# Editing a minibinder against a DUF493 protein

The target is a DUF493 domain-containing protein from Desulfuromonas sp.

Target sequence: MTDSAVPEIEFPCDYTFKAFGPGNAGDAFRLAVKEAVNRSANCPDDAIRVRLSSGGKYSCVSALTHLTSKEQLYTIYRNLKSIDGLVYLL

Starting binder sequence: MEEEEEEIIIIEEQFERIWKLDLEALIAFLEEIEDMLDNSSINNKKIKKYAKRVLRMAKKAQKSGNDDGIETIKIAVIKILILLYKQ

The predicted pose of the binder on its target:
Amino acid sequence: MTDSAVPEIEFPCDYTFKAFGPGNAGDAFRLAVKEAVNRSANCPDDAIRVRLSSGGKYSCVSALTHLTSKEQLYTIYRNLKSIDGLVYLL
Amino acid sequence: MEEEEEEIIIIEEQFERIWKLDLEALIAFLEEIEDMLDNSSINNKKIKKYAKRVLRMAKKAQKSGNDDGIETIKIAVIKILILLYKQ
């Protein structure tokens, strides 16, 4: 039985990590995300975007990366999960 | 194989985290999903239409101050995540 096509991630690829955290921490959460991603990839400031939730309670930090392997992907998710104040990873 | 097992673990962790979200967080999450779908080269009209519908429901609930439907919104968000992983 064939499921509807779920594309497998092929490497190398461009991948955007999206991490939700507190909206009231100034630049601290963005810097934490940048540091976590940059342990394994190259993600400069101009590849990072921040969006606040409607009430300002949350921020979503989007970090565009170039990934070369599945191991790199899972390593970055693991690093992101360790951030104090992390609310959610997409 | 090992790739599929790791993917299941990631889905299960996100599932557990979705249940904890309040309405403001769910709205922000849905807005990011729409952004991802708008920038995708893959045709995902069905998922995008559903996500837009759920986002509209969530915003209406936020404006009215009525949290009665939040579990329905959480379930819908989880369905969207499952569909995205299958895409």
């Amino acid at each position: 039985m064939t499921d509807s096509a779920v594309p497998e991630i092929e490497f190398p690829c461009d991948y955007t990590f999206k991490a939700f955290g507190p909206g009231n921490a100034g630049d601290a959460f963005r810097l934490a995300v940048k540091e976590a991603v940059n342990r394994s990839a190259n993600c400069p400031d101009d590849a990072i975007r921040v969006r606040l939730s409607s009430g300002g309670k949350y921020s979503c930090v989007s970090a565009l990366t170039h990934l070369t392997s599945k191991e790199q992907l899972y390593t970055i998710y693991r690093n992101l999960k360790s951030i104090d104040g992390l609310v959610y990873l997409l | 194989m090992e790739e599929e097992e790791e993917e299941i673990i990631i889905i299960e962790e996100q599932f557990e985290r979705i249940w904890k979200l309040d309405l403001e967080a769910l709205i922000a999450f849905l807005e990011e999903i729409e952004d991802m779908l708008d920038n995708s080269s893959i045709n995902n009209k069905k998922i995008k239409k559903y996500a837009k519908r759920v986002l509209r429901m969530a915003k209406k609930a936020q404006k009215s101050g009525n949290d009665d439907g939040i579990e329905t919104i959480k379930i819908a968000v989880i369905k969207i995540l499952i569909l995205l992983y299958k895409q």

All structures and outcomes here come from a prediction model, and real binding may differ.

## Design 1: E3H, A25I

Binder E3, in helix 1, has no steady target contact, while A25, in helix 2, rests against target Y58. What do E3H and A25I do?

Prediction: The design ranks higher and becomes the working design. I25 reaches target F20 and V87 as well as Y58, so the larger hydrophobic side chain probably fills space that alanine leaves open. H3 makes no steady contact, though the edits are not tested separately. Binder E13 loses a salt bridge to target K81.

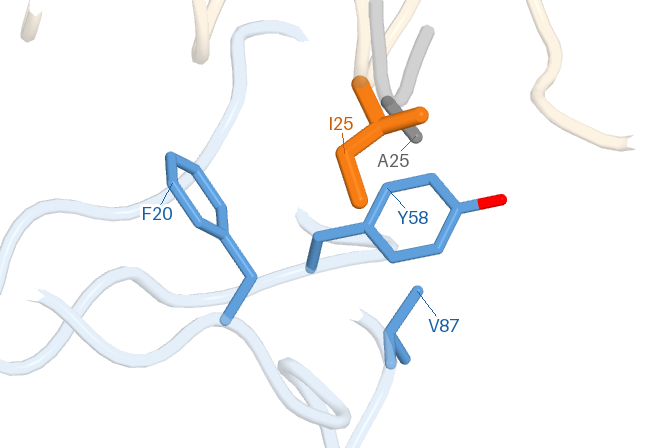
A25I beside target F20, Y58 and V87, with the old side chain gray, the new one orange and target residues blue. In every panel, a dashed line is a polar contact in that particular model; the description keeps to bonds found in a majority of the models.

## Design 2: E24L, E32W

In binder helix 2, E24 hydrogen-bonds to target S53 and the loop backbone of G55, G56 and K57. E32 lies against target F20 and C60 and forms salt bridges with K18 and R51. How do E24L and E32W fare?

Prediction: Computed binding goes down sharply, and the model finds no reliable placement for the binder. Neither replacement can imitate a carboxylate, so both polar networks are probably lost.

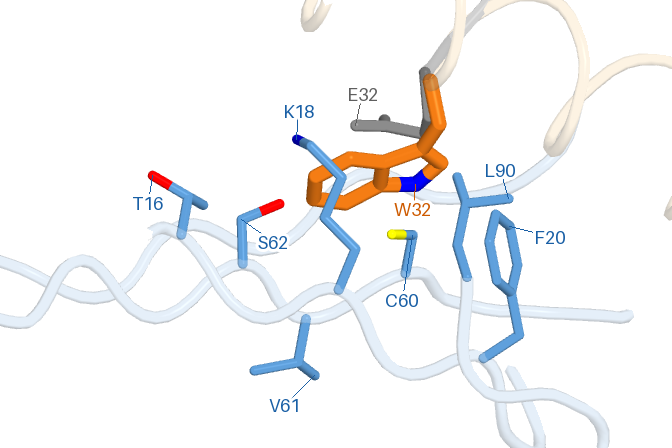
E32W overlaid on the earlier pose, near target K18, F20 and C60.

## Design 3: E24T, I82E

Binder E24 holds the target's G55–K57 loop, whereas I82, in helix 4, has no lasting contact. What follows from E24T and I82E?

Prediction: The design ranks lower. T24 touches only target Y58, E82 stays off the interface, and the binder shifts, losing hydrogen bonds to target S54 and Y88. Threonine is probably too short, and lacks the charge, to engage the loop as glutamate does.

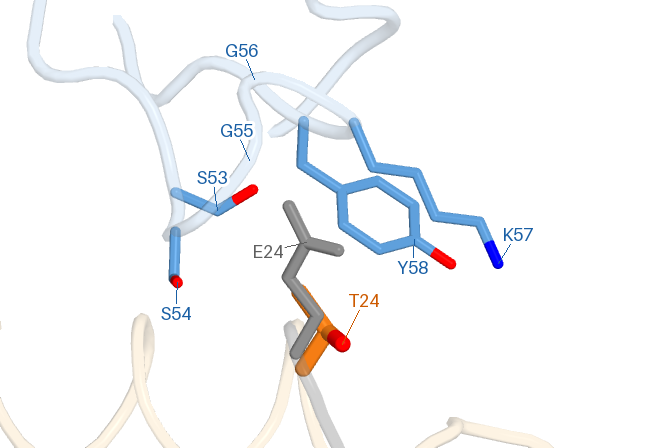
E24T with target S53 through Y58.

## Design 4: E32L, Q62K

Binder E32 pairs with target K18 and R51, and Q62, in helix 3, hydrogen-bonds to target S54. What is the effect of E32L with Q62K?

Prediction: The pair is computed to be strongly unfavorable. The binder moves, and L32 settles against target F20, Y58, C60 and neighboring strand residues. K62 has no steady partner, and binder D22 lets go of target K57 and Y58. The new packing apparently cannot repay the lost polar interactions.

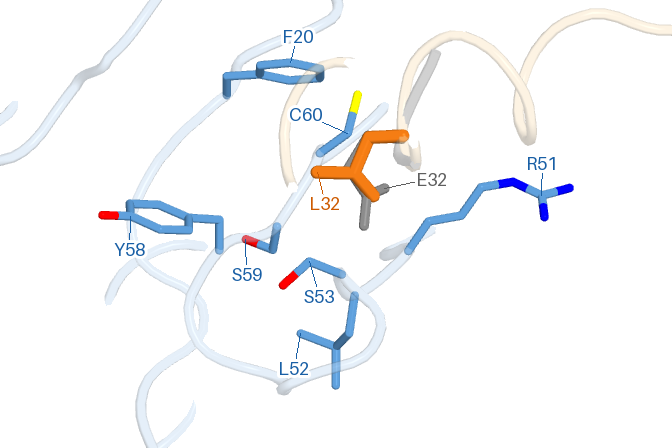
E32L near target F20, R51, Y58 and C60, with the old binder overlaid on the new pose.

## Design 5: L21P, E32K, I82L

Binder L21, in the loop before helix 2, grazes target V87. E32 faces target K18 and R51, and I82 has no stable contact. Where do L21P, E32K and I82L lead?

Prediction: By the model, this design is far less likely to bind, and its position on the target is uncertain. Lysine puts a positive charge opposite positive residues, which probably replaces attraction with repulsion. Proline may also distort the loop.

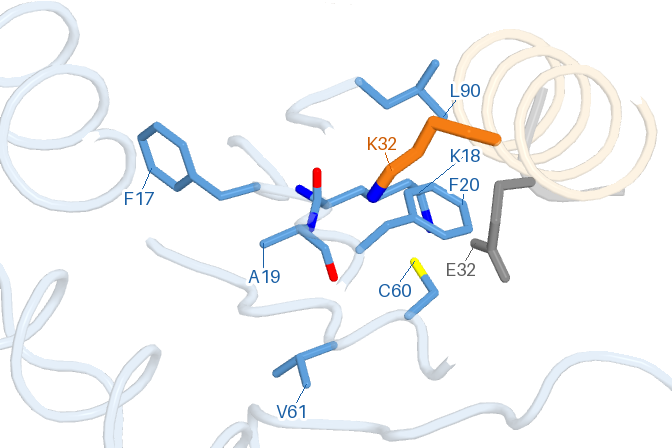
E32K overlaid on the earlier pose, near target K18, F20 and C60.

## Design 6: E31Q, E32L

In binder helix 2, E31 only brushes target R51, while E32 forms salt bridges with it and K18. What happens with E31Q and E32L?

Prediction: The predicted effect is strongly negative, with no dependable binding arrangement. Both edits remove negative charge beside a positive patch. Tryptophan, lysine and leucine at binder position 32 all accompany steep drops, which suggests the glutamate matters, although it is never changed alone.

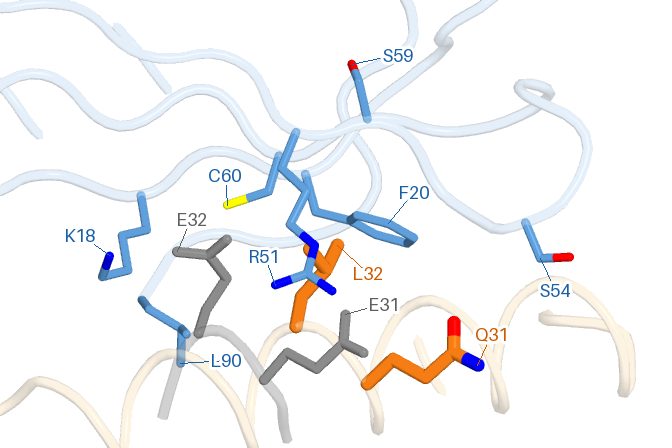
E32L and E31Q near target K18, F20, R51 and C60.

## Design 7: E24A, F29H

Binder E24 hydrogen-bonds to the target loop, and F29, also in helix 2, sits against target F20, Y88 and L90. How does the binder respond to E24A and F29H?

Prediction: It ranks far lower, and the model cannot place it with confidence. Alanine has no side-chain hydrogen bonds to offer, and the more polar histidine probably suits the hydrophobic patch poorly. Either edit could contribute.

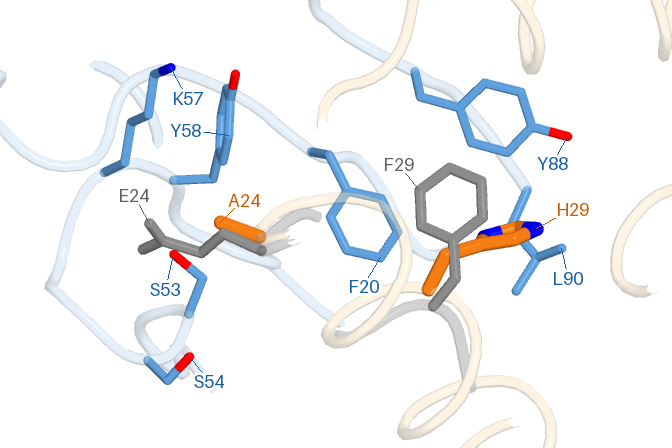
E24A and F29H near target F20, S53, Y58, Y88 and L90.

## Design 8: I9K, A28L, K86N

Binder A28, in helix 2, makes only glancing contact with target F20 and S53. I9, in helix 1, and K86, in helix 4, have no steady contacts. What do I9K, A28L and K86N bring?

Prediction: Computed binding goes up, and all three edits join the working design. L28 spreads across target F20, R51, S53, Y58, S59 and C60, and binder E31 and E32 now pack against R51. Better filling of this strand surface is the likeliest explanation, since K9 and N86 remain off the interface, but their share is unknown.

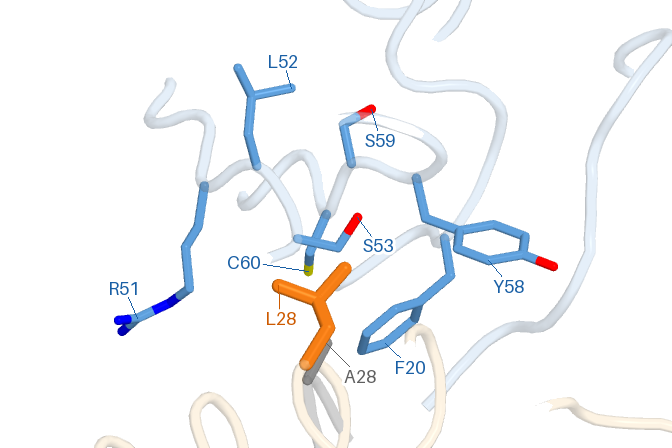
A28L with target F20, R51, S53, Y58 and C60.

## Design 9: D22L, E24H

Binder D22, in the loop before helix 2, forms a salt bridge with target K57 and a hydrogen bond with Y58. Nearby, E24 binds the target loop's backbone. What comes of D22L and E24H?

Prediction: The design ranks much lower and has no trustworthy placement. Leucine cannot make aspartate's polar bonds, and histidine differs from glutamate in shape and charge. Together they probably release this end of the interface.

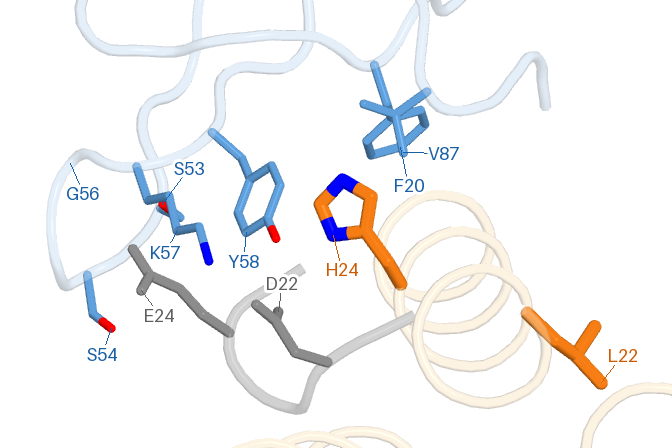
E24H and D22L overlaid on the earlier pose, near target S53, K57 and Y58.

## Design 10: L21A, E24A

Binder L21 lightly touches target V87, and E24 bonds to target S53 and the adjoining loop. How do L21A and E24A compare with the working design?

Prediction: They are computed to be unfavorable. A21 loses touch with the target and A24 meets only Y58. Binder helix 1 gains contacts, including E13 with target K81, but these apparently do not make up for the missing loop hydrogen bonds.

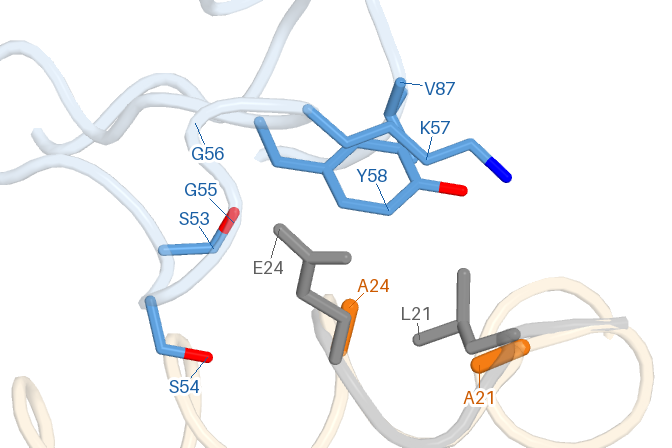
E24A and L21A near target S53 through Y58 and V87.

## Design 11: L28V, M36L

Binder L28 covers the target strands around F20, Y58 and C60, and M36, further along helix 2, leans on target K18. What do L28V and M36L change?

Prediction: By the model, this design is less likely to bind. V28 retains only target F20 and S53, while L36 still meets K18. The shorter valine probably reopens space that leucine fills, and a new salt bridge from binder E31 to target R51 does not rescue the design.

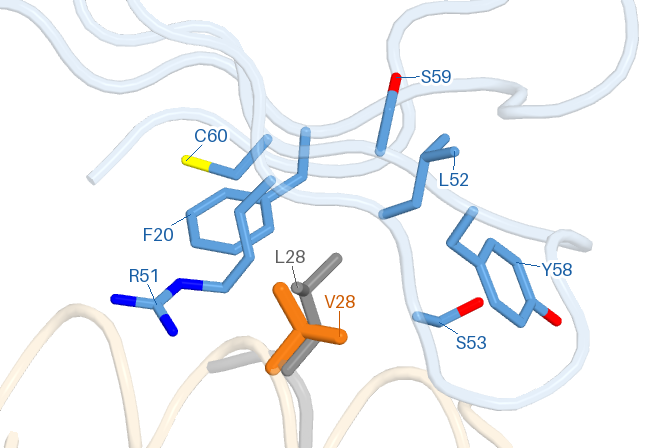
L28V with target F20, R51, S53, Y58 and C60.

## Design 12: R17F, D22I

Binder R17, in helix 1, lies against target Y88, and D22 makes polar bonds with target K57 and Y58. What results from R17F and D22I?

Prediction: Computed binding goes down. F17 touches target V87 as well as Y88, but I22 keeps only its packing on Y58, and binder I25 loses contact with target F20. As with leucine at binder position 22, giving up the salt bridge and hydrogen bond is a plausible cost.

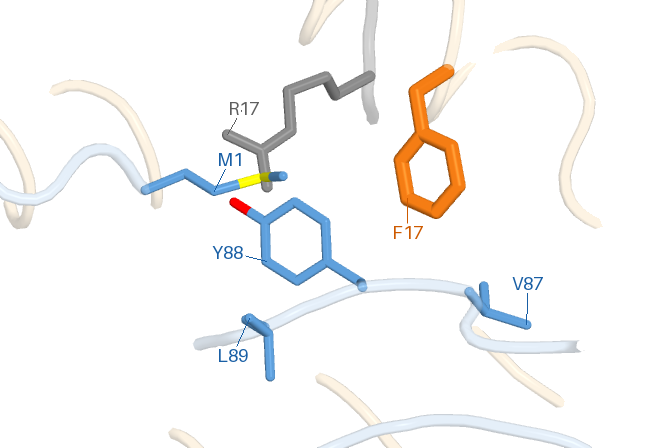
R17F near target V87, Y88 and L89.

## Design 13: F29V, N44D

Binder F29 contacts target F20, Y88 and L90, while loop residue N44 has no steady contact. How do F29V and N44D perform?

Prediction: The predicted effect is positive, and both edits enter the working design. V29 keeps target F20 and Y88 but gives up L90, and D44 stays off the interface. Binder L21 now packs against target Y88, and binder E32 shifts its packing from target R51 to K18. A smaller side chain that is still hydrophobic may let its neighbors settle better, though the contacts do not clearly explain the gain.

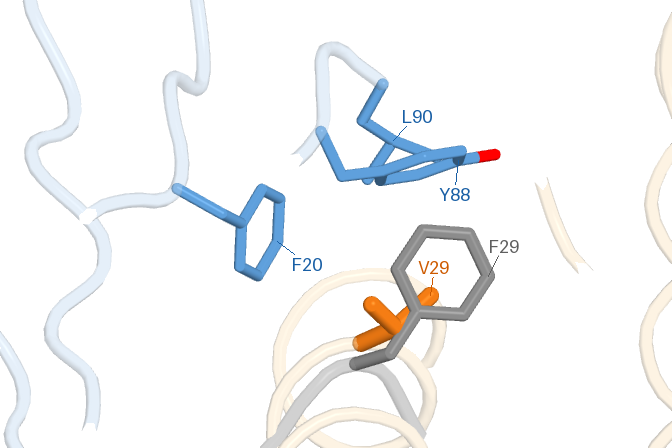
F29V with target F20, Y88 and L90.

## Design 14: E24Q, L28I, E31W

Binder E24 grips the target loop, L28 covers the adjoining strands, and E31 rests on target R51. What is the effect of E24Q, L28I and E31W?

Prediction: The design ranks lower. Q24 touches only target Y58, I28 keeps leucine's partners except C60, and W31 still lies on R51. Glutamine loses the loop hydrogen bonds despite being glutamate's size, which suggests that they depend on the carboxylate. The other edits may add to the drop.

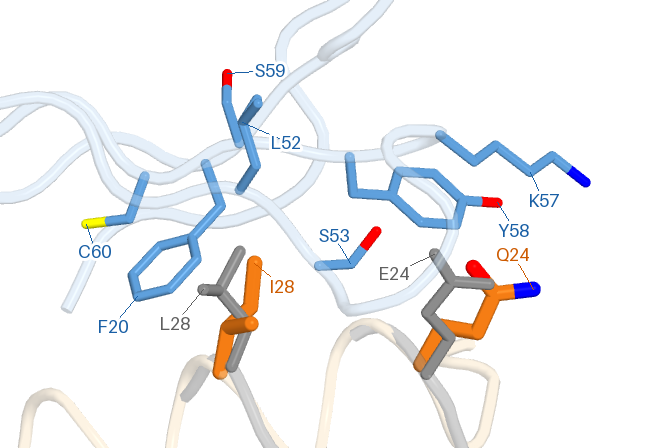
L28I and E24Q near target F20, S53, K57, Y58 and C60.

## Design 15: D35E, L81I

Binder D35, in helix 2, forms a salt bridge with target R51. L81, in helix 4, skims target Y88 and L90. What follows from D35E and L81I?

Prediction: Computed binding stays about level, and the working design is unchanged. The longer E35 reaches target K18 and R49 as well as R51, and I81 packs against L90. Exposed salt bridges compete with water, which may be why the additions bring no clear gain.

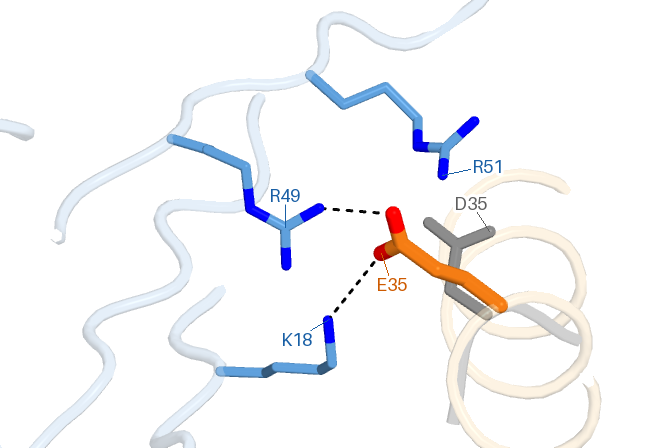
D35E with target K18, R49 and R51.

## Design 16: R17E, N66D, L84K

Binder R17 rests on target Y88 and now also hydrogen-bonds to the backbone of L89. Binder N66, in a loop, and L84, in helix 4, have no lasting contacts. How do R17E, N66D and L84K fare?

Prediction: The design ranks about the same and is not kept. E17 retains Y88 but loses the hydrogen bond, while D66 and K84 stay off the interface. The binder shifts so that its H3 and E6 meet target Y74 and its E6 pairs with target R78, possibly offsetting the loss.

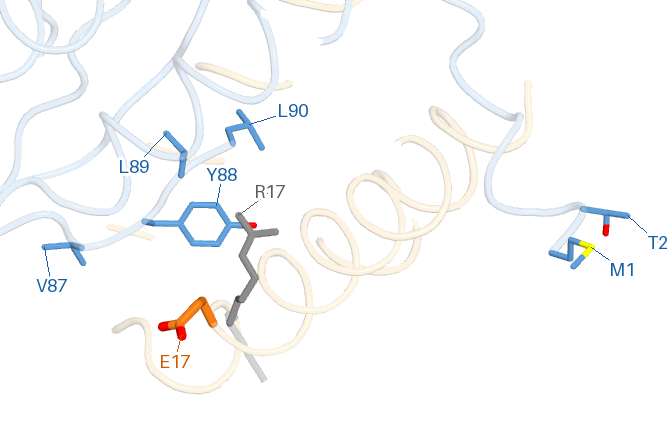
R17E near target V87, Y88, L89 and L90.

## Design 17: R17E, I80V

Binder R17 contacts target Y88 and L89, while I80, in helix 4, has no steady partner. What does R17E do alongside I80V?

Prediction: The predicted effect is roughly neutral, so the working design stands. E17 again keeps Y88, V80 has no steady contact, and a shift brings binder helix 1 against target E71 and Y74. Both designs with this charge reversal suggest that binder position 17 does not require a positive charge.

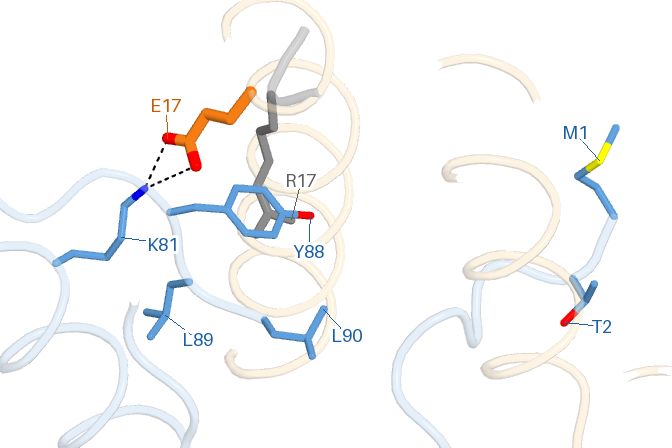
R17E near target K81, Y88, L89 and L90.

## Design 18: E7R, I18L

In binder helix 1, E7 has no stable contact and I18 lies against target Y88. What happens with E7R and I18L?

Prediction: By the model, the design is about as likely to bind as before, and the edits are not retained. L18 keeps Y88, suggesting that either hydrophobic shape fits. The binder shifts, with its R7 touching target Y74 and its E13 pairing with target K81, to no clear benefit.

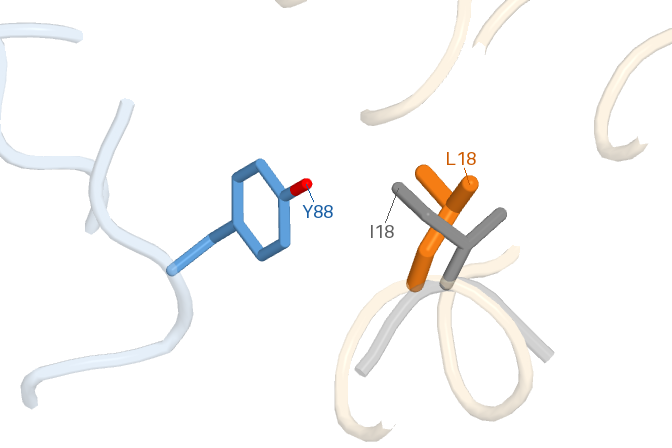
I18L with target Y88.

## What the target wants from a binder

Design 13 is the best overall, ranking far above the start with a confidently predicted interface. It carries E3H, I9K, A25I, A28L, F29V, N44D and K86N.

Final binder sequence: MEHEEEEIKIIEEQFERIWKLDLEILILVLEEIEDMLDNSSINDKKIKKYAKRVLRMAKKAQKSGNDDGIETIKIAVIKILILLYNQ

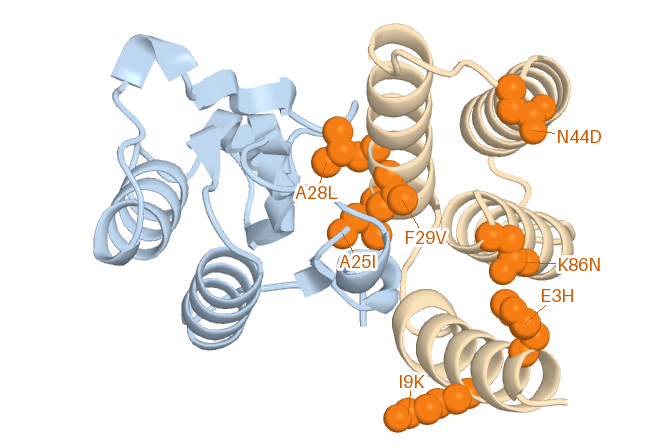
The final complex, with the target pale blue, the binder pale orange and side chains that differ from the start as orange spheres.

The predictions favor a hydrophobic center on binder helix 2, laid across target F20, Y58, C60, V87 and Y88. The preferred set is isoleucine at binder position 25, leucine at 28 and valine at 29. Binder I18 and L21 extend this packing on target Y88, and binder I33 and M36 on target L90.

Around that center, the predictions favor acidic side chains. Binder E24 hydrogen-bonds to target S53 and the G55–K57 backbone, binder D22 engages target K57 and Y58, and binder E32 pairs with target K18 and R51. Binder position 35 accepts either aspartate or glutamate, and positions 17 and 18 tolerate some change.

The model's results argue against removing the carboxylates at binder positions 22, 24 and 32, shrinking L28, or placing histidine at 29. Extra contacts from helix 1 to the region around target Y74 bring no clear predicted gain. Because the edits come in groups, these preferences are inferences, best supported at binder positions 24 and 32, where several different replacements all accompany lower computed binding.